Side-chain swaps in a nanobody directed at an antitoxin domain protein

The target is the antitoxin Xre/MbcA/ParS-like toxin-binding domain-containing protein from Gammaproteobacteria.

Target sequence: MQTNTLTEDPNRFQEHHSGASVDDDRRCFDIAVRMLDFWGFNDQEKAKVLGDISVSTFRRYKRGEMKRRLTADCRTRISLILGIYKALRIIFVQDMHHAKWVNNPNKRLNELSPKAVMVMGSMINLYDIRRYLDAVRN

Starting nanobody, numbered sequentially along the chain: EVKLVESGGGLVQPGGSLRLSCAASGSISEFLAAGWYRQTPGKQRDLVADIFGETRISYGDSVKGRFTISRDNTKNTVYLQMNSLKPEDTAVYYCYGYDYSGTWYWGQGTQVTVSS

The predicted pose of the binder on its target:
């Protein structure tokens, strides 16, 4: 019989993408925050991209004050952000061109910048940017 | 499949220096981030220093100005030069790598003990 608890079993190893523990999630969150910092996102924009969490919650997590696992939604968004960074590194040798691309209006995005799309806050927005970059690489 | 092996730890007096090395079995250019965490018993691992995206270096607040991270891509090695060591720096130091698939790689750890 399937258990009815929604809480994580403390004895069960997490086999999912971004990490198996609160400590793993904290480190992955830190990586994502540092990518978004490099691209020029402020705290409000970062909180929006990561699942529209409150700015106060975002800042607690940034300080390492994370008592529970990140939601599956947030972990998936972190994975998409990593994929975007990977794609940008393949396309642009110099990291400074990543931030320029993320912040500049883009014809294929109806004259929105990739940043403007990402801060709309839906997971589909991150998928759209990821898929666009994947198509350009091929 | 990548293995990380730390060396250079040991016992040192306060004010002394140590240089840690982390040798990777594969190319460290495959890592999004590589560097060092440290851990004291009963605590979570804390970032000491890392290199993010080839050129972006970060240090933990307690080690800024005393520790220097560097890398040698031809030797697939990351170094941590630790100067002006304090008893508070006593910990197991873990080399790490984080790749673009979201996988963390950890060395087995090297003990650094700062004691008079």
């Amino acid at each position: 019989m399937q258990t009815n608890t929604l809480t994580e079993d403390p004895n069960r190893f997490q086999e999912h993408h971004s990490g198996a523990s609160v400590d793993d999630d904290r480190r992955c969150f830190d990586i994502a925050v540092r990518m978004l910092d490099f691209w020029g996102f402020n705290d409000q924009e970062k909180a929006k991209v990561l699942g529209d969490i409150s700015v106060s919650t975002f800042r607690r997590y940034k300080r390492g004050e994370m008592k529970r696992r990140l939601t599956a939604d947030c972990r998936t968004r972190i994975s998409l952000i990593l994929g975007i960074y990977k794609a940008l590194r393949i396309i642009f040798v110099q990291d400074m061109h990543h931030a320029k691309w993320v912040n500049n209006p883009n014809k294929r995005l109806n004259e929105l910048s990739p940043k403007a799309v990402m801060v709309m806050g839906s997971m589909i927005n991150l998928y759209d940017i990821r898929r666009y970059l994947d198509a350009v690489r091929n | 499949e990548v293995k990380l092996v730390e060396s250079g730890g040991g016992l040192v007096q306060p004010g002394g220096s140590l240089r840690l090395s982390c040798a990777a079995s594969g190319s460290i250019s495959e890592f999004l981030a590589a560097g060092w965490y440290r851990q004291t018993p009963g605590k979570q691992r804390d970032l000491v220093a890392d290199i993010f995206g080839e050129t972006r270096i970060s240090y933990g607040d307690s080690v800024k100005g005393r520790f220097t991270i560097s890398r040698d891509n031809t030797k697939n090695t990351v170094y941590l030069q630790m100067n002006s060591l304090k008893p508070e720096d006593t910990a197991v130091y873990y080399c790490y790598g984080y790749d673009y698939s979201g996988t963390w790689y950890w060395g087995q750890g090297t003990q650094v003990t700062v004691s008079s």

All structures and binding outcomes described here are computed predictions, not measurements.

The first candidate is D50E/G53L, in CDR2. Binder D50 forms a salt bridge with target R34, while G53 only grazes target Y85 and D95. Predicted affinity falls sharply relative to the starting design, which remains the incumbent. E50 keeps the salt bridge and L53 meets target M35, F38 and Y85, but the binder shifts and its Y37 and W106 leave target R27. The added bulk may displace it, though neither swap is tested alone.

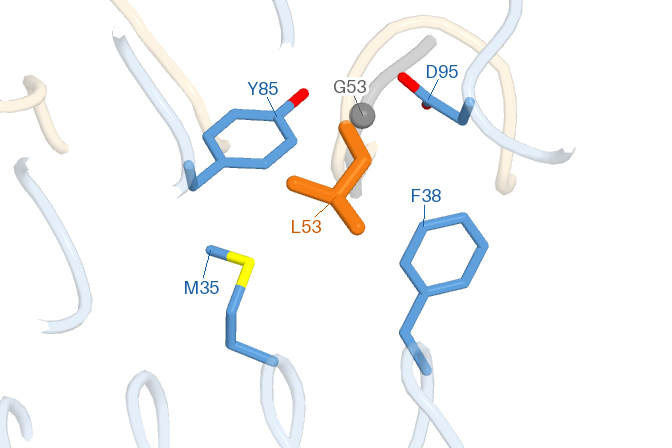
G53L, with the old side chain in gray, the new one in orange, and target M35, F38, Y85 and D95 in blue. The close-ups each come from a single predicted structure, whose polar contacts are dashed; only those that persist from model to model count as bonds in the text.

D50G removes the binder carboxylate that pairs with target R34. The prediction is greatly reduced binding. No reliable pose emerges, so new contacts cannot be assigned. The charge pair plausibly helps anchor CDR2, although glycine may also loosen the local backbone.

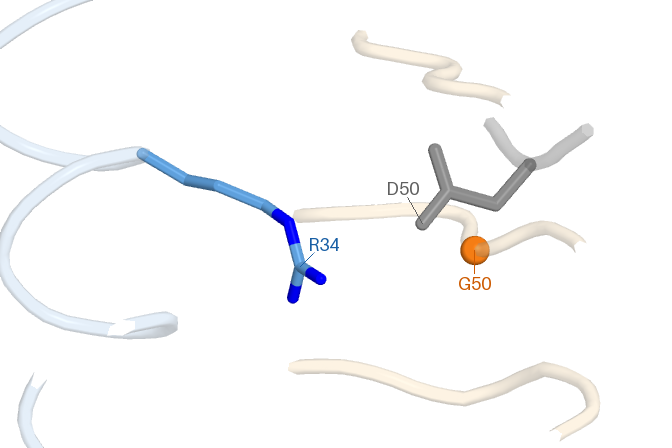
D50G beside target R34.

S29D/Y98K changes a CDR1 serine that skims target R89 and a CDR3 tyrosine that rests against target C28, I31 and L82. The pair likely disfavors complex formation by a wide margin. The binder's placement becomes uncertain. Burying a lysine charge in that nonpolar patch is a plausible cost, but S29D may contribute.

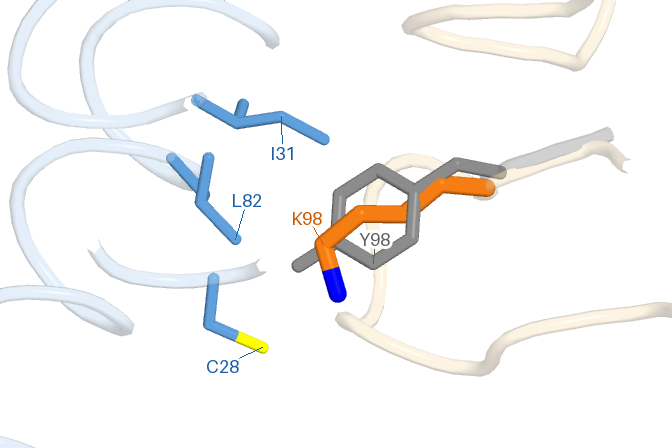
Y98K with target C28, I31 and L82.

F52G strips away a CDR2 ring that lies across target I31, R34 and M35. In the model, this candidate seems to bind far less strongly than the incumbent. It has no dependable pose, probably because glycine leaves this stretch of target helix uncovered.

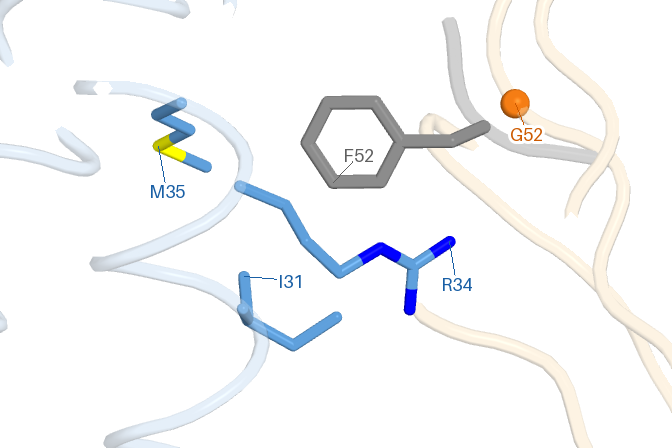
F52G laid onto the earlier design's pose, with target I31, R34 and M35.

E54R/W104F alters a CDR2 glutamate with no steady partner and a CDR3 tryptophan that touches target R27, C28 and I31. The pair appears to improve predicted binding and becomes the incumbent. R54 forms a salt bridge with target D95 and hydrogen bonds to the backbone of target R89 and V93, which presumably outweighs the nearby positive charge of R89. F104 retains target R27 and C28.

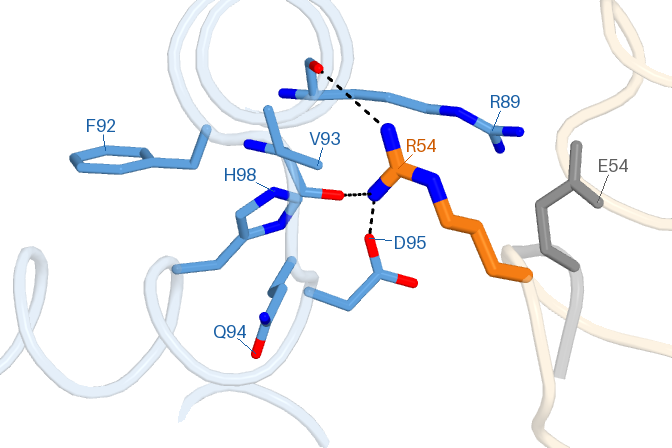
E54R among target R89, F92, V93, Q94, D95 and H98.

F104W returns tryptophan to the site where phenylalanine contacts target R27 and C28. The modelled grip is about as tight as before, and the incumbent keeps F104. W104 regains target I31 without evident benefit. Because the two rings perform alike, the preceding gain can be traced to E54R.

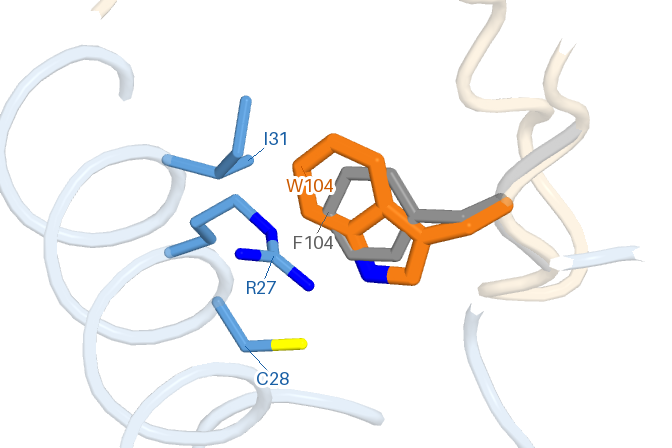
F104W with target R27, C28 and I31, the old binder laid onto the new pose.

F104M replaces the same ring, lying against target R27 and C28, with a flexible thioether chain. Computed affinity drops steeply relative to the incumbent. M104 holds only target R27. Since phenylalanine and tryptophan both serve here, the site seems to prefer a broad aromatic face over hydrophobicity alone.

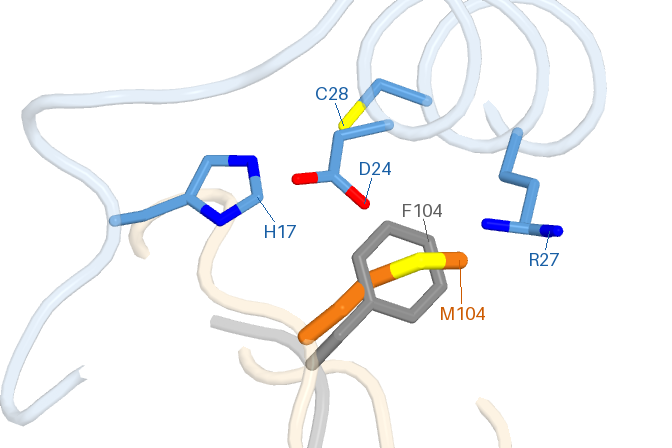
F104M near target H17, D24, R27 and C28.

L32F/Y100V changes a CDR1 leucine touching target M35 and Y85, and a CDR3 tyrosine that lies along target Y85, K86 and R89 and hydrogen bonds to R89. The predicted result is reduced binding. F32 adds target I31 and V100 keeps the tyrosine's neighbors, but the hydrogen bond disappears, the pose moves, and binder R54 loses its backbone hydrogen bond to target D95. Either crowding by F32 or the shorter reach of valine could be responsible.

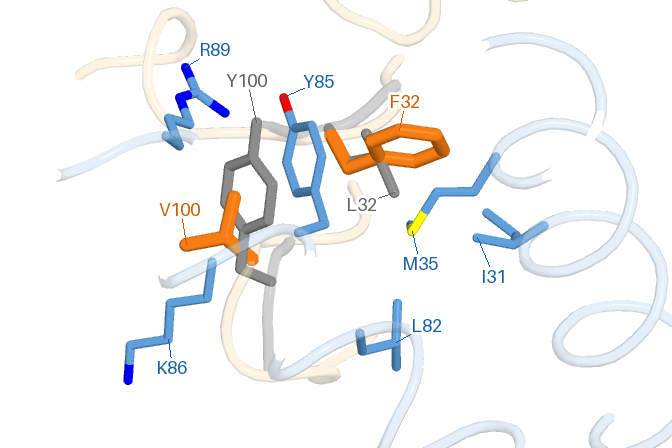
L32F/Y100V with target I31, M35, L82, Y85, K86 and R89.

L32I/R54F alters the leucine beside target M35 and Y85 and the arginine that engages target R89, V93 and D95. The combination likely disfavors complex formation. I32 adds target L82. F54 still lies against target R89 and D95 but cannot supply the salt bridge or side-chain hydrogen bonds, a loss that probably matters more than the change at 32.

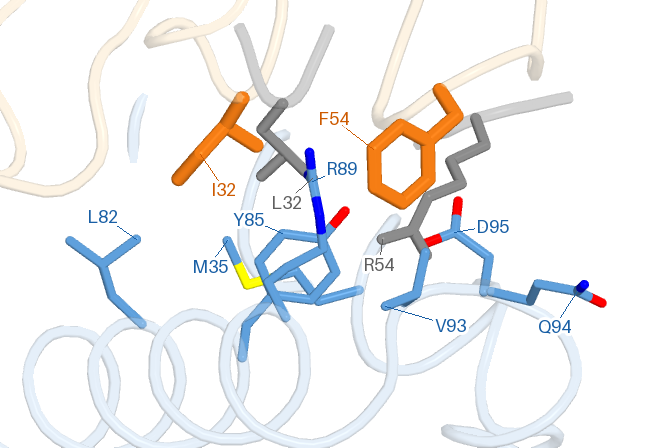
L32I/R54F with target M35, L82, Y85, R89, V93 and D95.

S58K/Y98F swaps a CDR2 serine that brushes target R34 and the tyrosine now contacting target I31 and L82. This candidate is predicted to bind more strongly than the incumbent and replaces it. F98 covers target C28, I31 and L82, binder F104 gains target D24 and I31, and K58 lies against target R34 despite their like charges. Dropping the hydroxyl may suit the nonpolar patch, but the swaps are not separated.

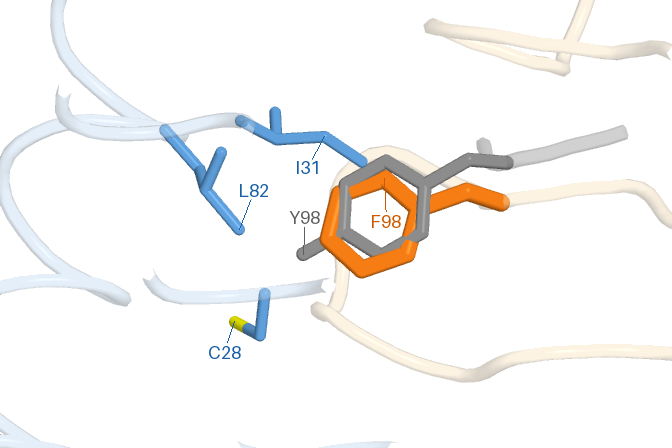
Y98F with target C28, I31 and L82.

F98Y/Y100R restores the hydroxyl facing target C28, I31 and L82, and replaces the tyrosine that touches target Y85 and K86 and hydrogen bonds to R89. The pair appears to impair modelled binding severely. The pose shifts, with Y98 keeping its neighbors and R100 retaining only target K86. Arginine may be poorly suited beside positively charged target K86 and R89, and the hydroxyl may add to the cost.

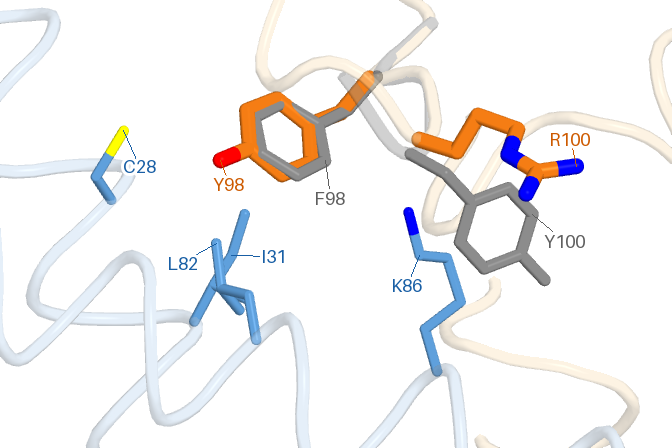
F98Y/Y100R with target C28, I31, L82 and K86, the old binder laid onto the new pose.

D99S/F104D changes a CDR3 aspartate in glancing contact with target L82 and the ring spanning target D24, R27, C28 and I31. The predicted grip is looser than before. In a shifted pose, S99 has no steady partner, while D104 forms a salt bridge with target R27 but sits near acidic target D24. The new charge pair apparently cannot make up for the lost aromatic packing.

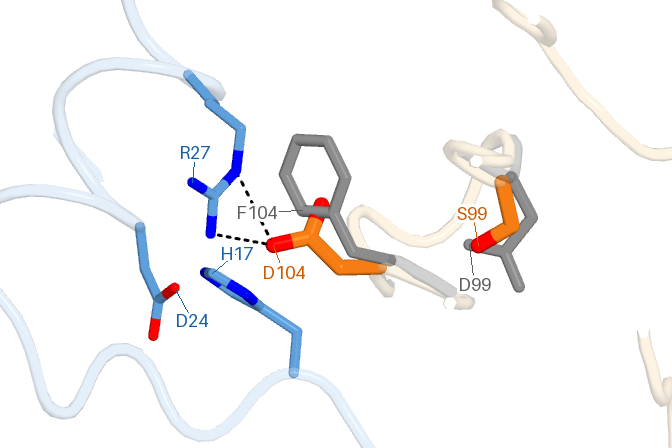
D99S/F104D with target H17, D24 and R27, the old binder laid onto the new pose.

F52L/D99R replaces the ring on target I31, R34 and M35 and the aspartate at the edge of target L82. Expected affinity stays about level, and the incumbent stands. L52 keeps target R34 and M35, and R99 finds no lasting contact. The pose adjusts, pairing binder K58 with target D30 and adding a backbone hydrogen bond between binder S29 and target R89. Leucine, unlike glycine, may preserve enough packing, or these new bonds may compensate.

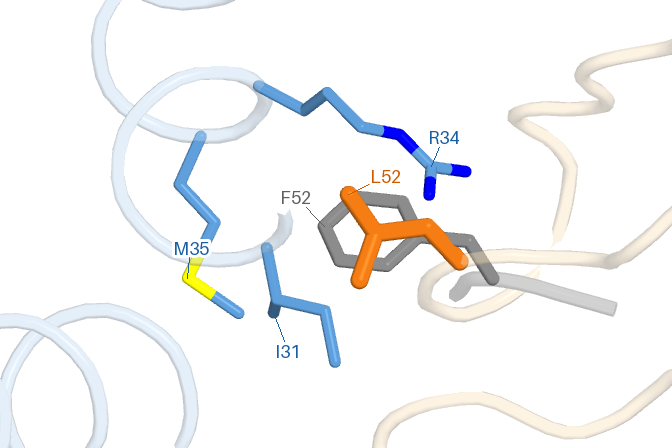
F52L with target I31, R34 and M35.

G102M adds a side chain at a CDR3 position that scarcely reaches target L82. The prediction is enhanced binding, and the candidate becomes the incumbent. M102 settles against target C28, R75, I78 and S79, while binder L32 and Y100 both gain target L82. The flexible, nonpolar chain probably fills space between helical segments that glycine leaves empty.

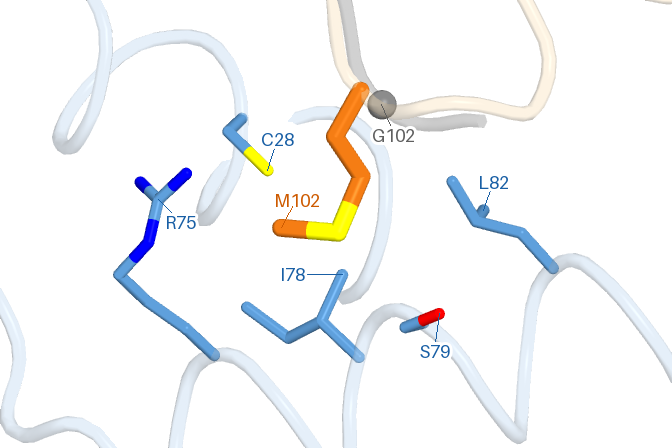
G102M among target C28, R75, I78, S79 and L82.

T55N/T103R changes threonines in CDR2 and CDR3, neither in steady contact with the target. The pair likely leaves complex formation essentially unaffected and is not carried forward. Neither new residue engages the target consistently, which may explain the indifference, although binder Y100 loses target L82.

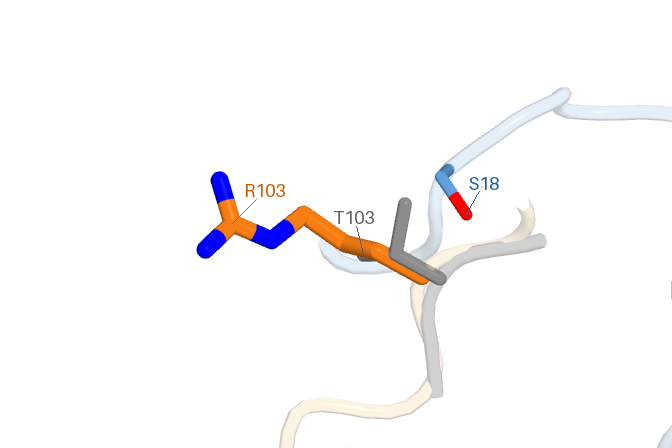
T103R with target S18.

The best design overall carries E54R/S58K/Y98F/G102M/W104F. It has a confidently modelled interface and is predicted to bind far better than the starting nanobody.

Final sequence: EVKLVESGGGLVQPGGSLRLSCAASGSISEFLAAGWYRQTPGKQRDLVADIFGRTRIKYGDSVKGRFTISRDNTKNTVYLQMNSLKPEDTAVYYCYGFDYSMTFYWGQGTQVTVSS

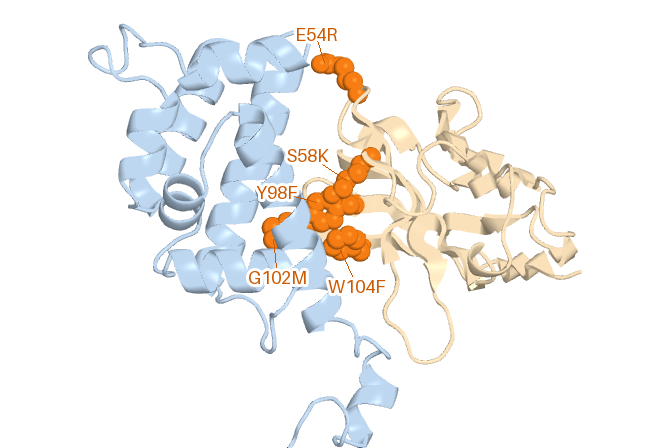
The whole final complex, with the target in pale blue, the binder in pale orange and side chains that differ from the start as orange spheres.

The predictions favor a binder that covers the nonpolar surface around target C28, I31, M35 and L82. On the binder, this means an aromatic ring at 104, methionine at 102, a sizeable hydrophobic residue at 52, and phenylalanine at 98, whose benefit is seen only together with K58. Binder L32 and R56 extend the packing to target Y85 and F38, respectively, and framework Y37 and W106 rest on target R27.

Around this core, the favored polar contacts are binder D50 with target R34, binder R54 with target D95 and the nearby backbone, and binder Y100 with target R89. The predictions argue against glycine at 50 or 52 and methionine at 104. On the less certain evidence of paired swaps, they also discourage extra bulk at 50 and 53, lysine at 98, aspartate at 104, and replacement of R54 or Y100.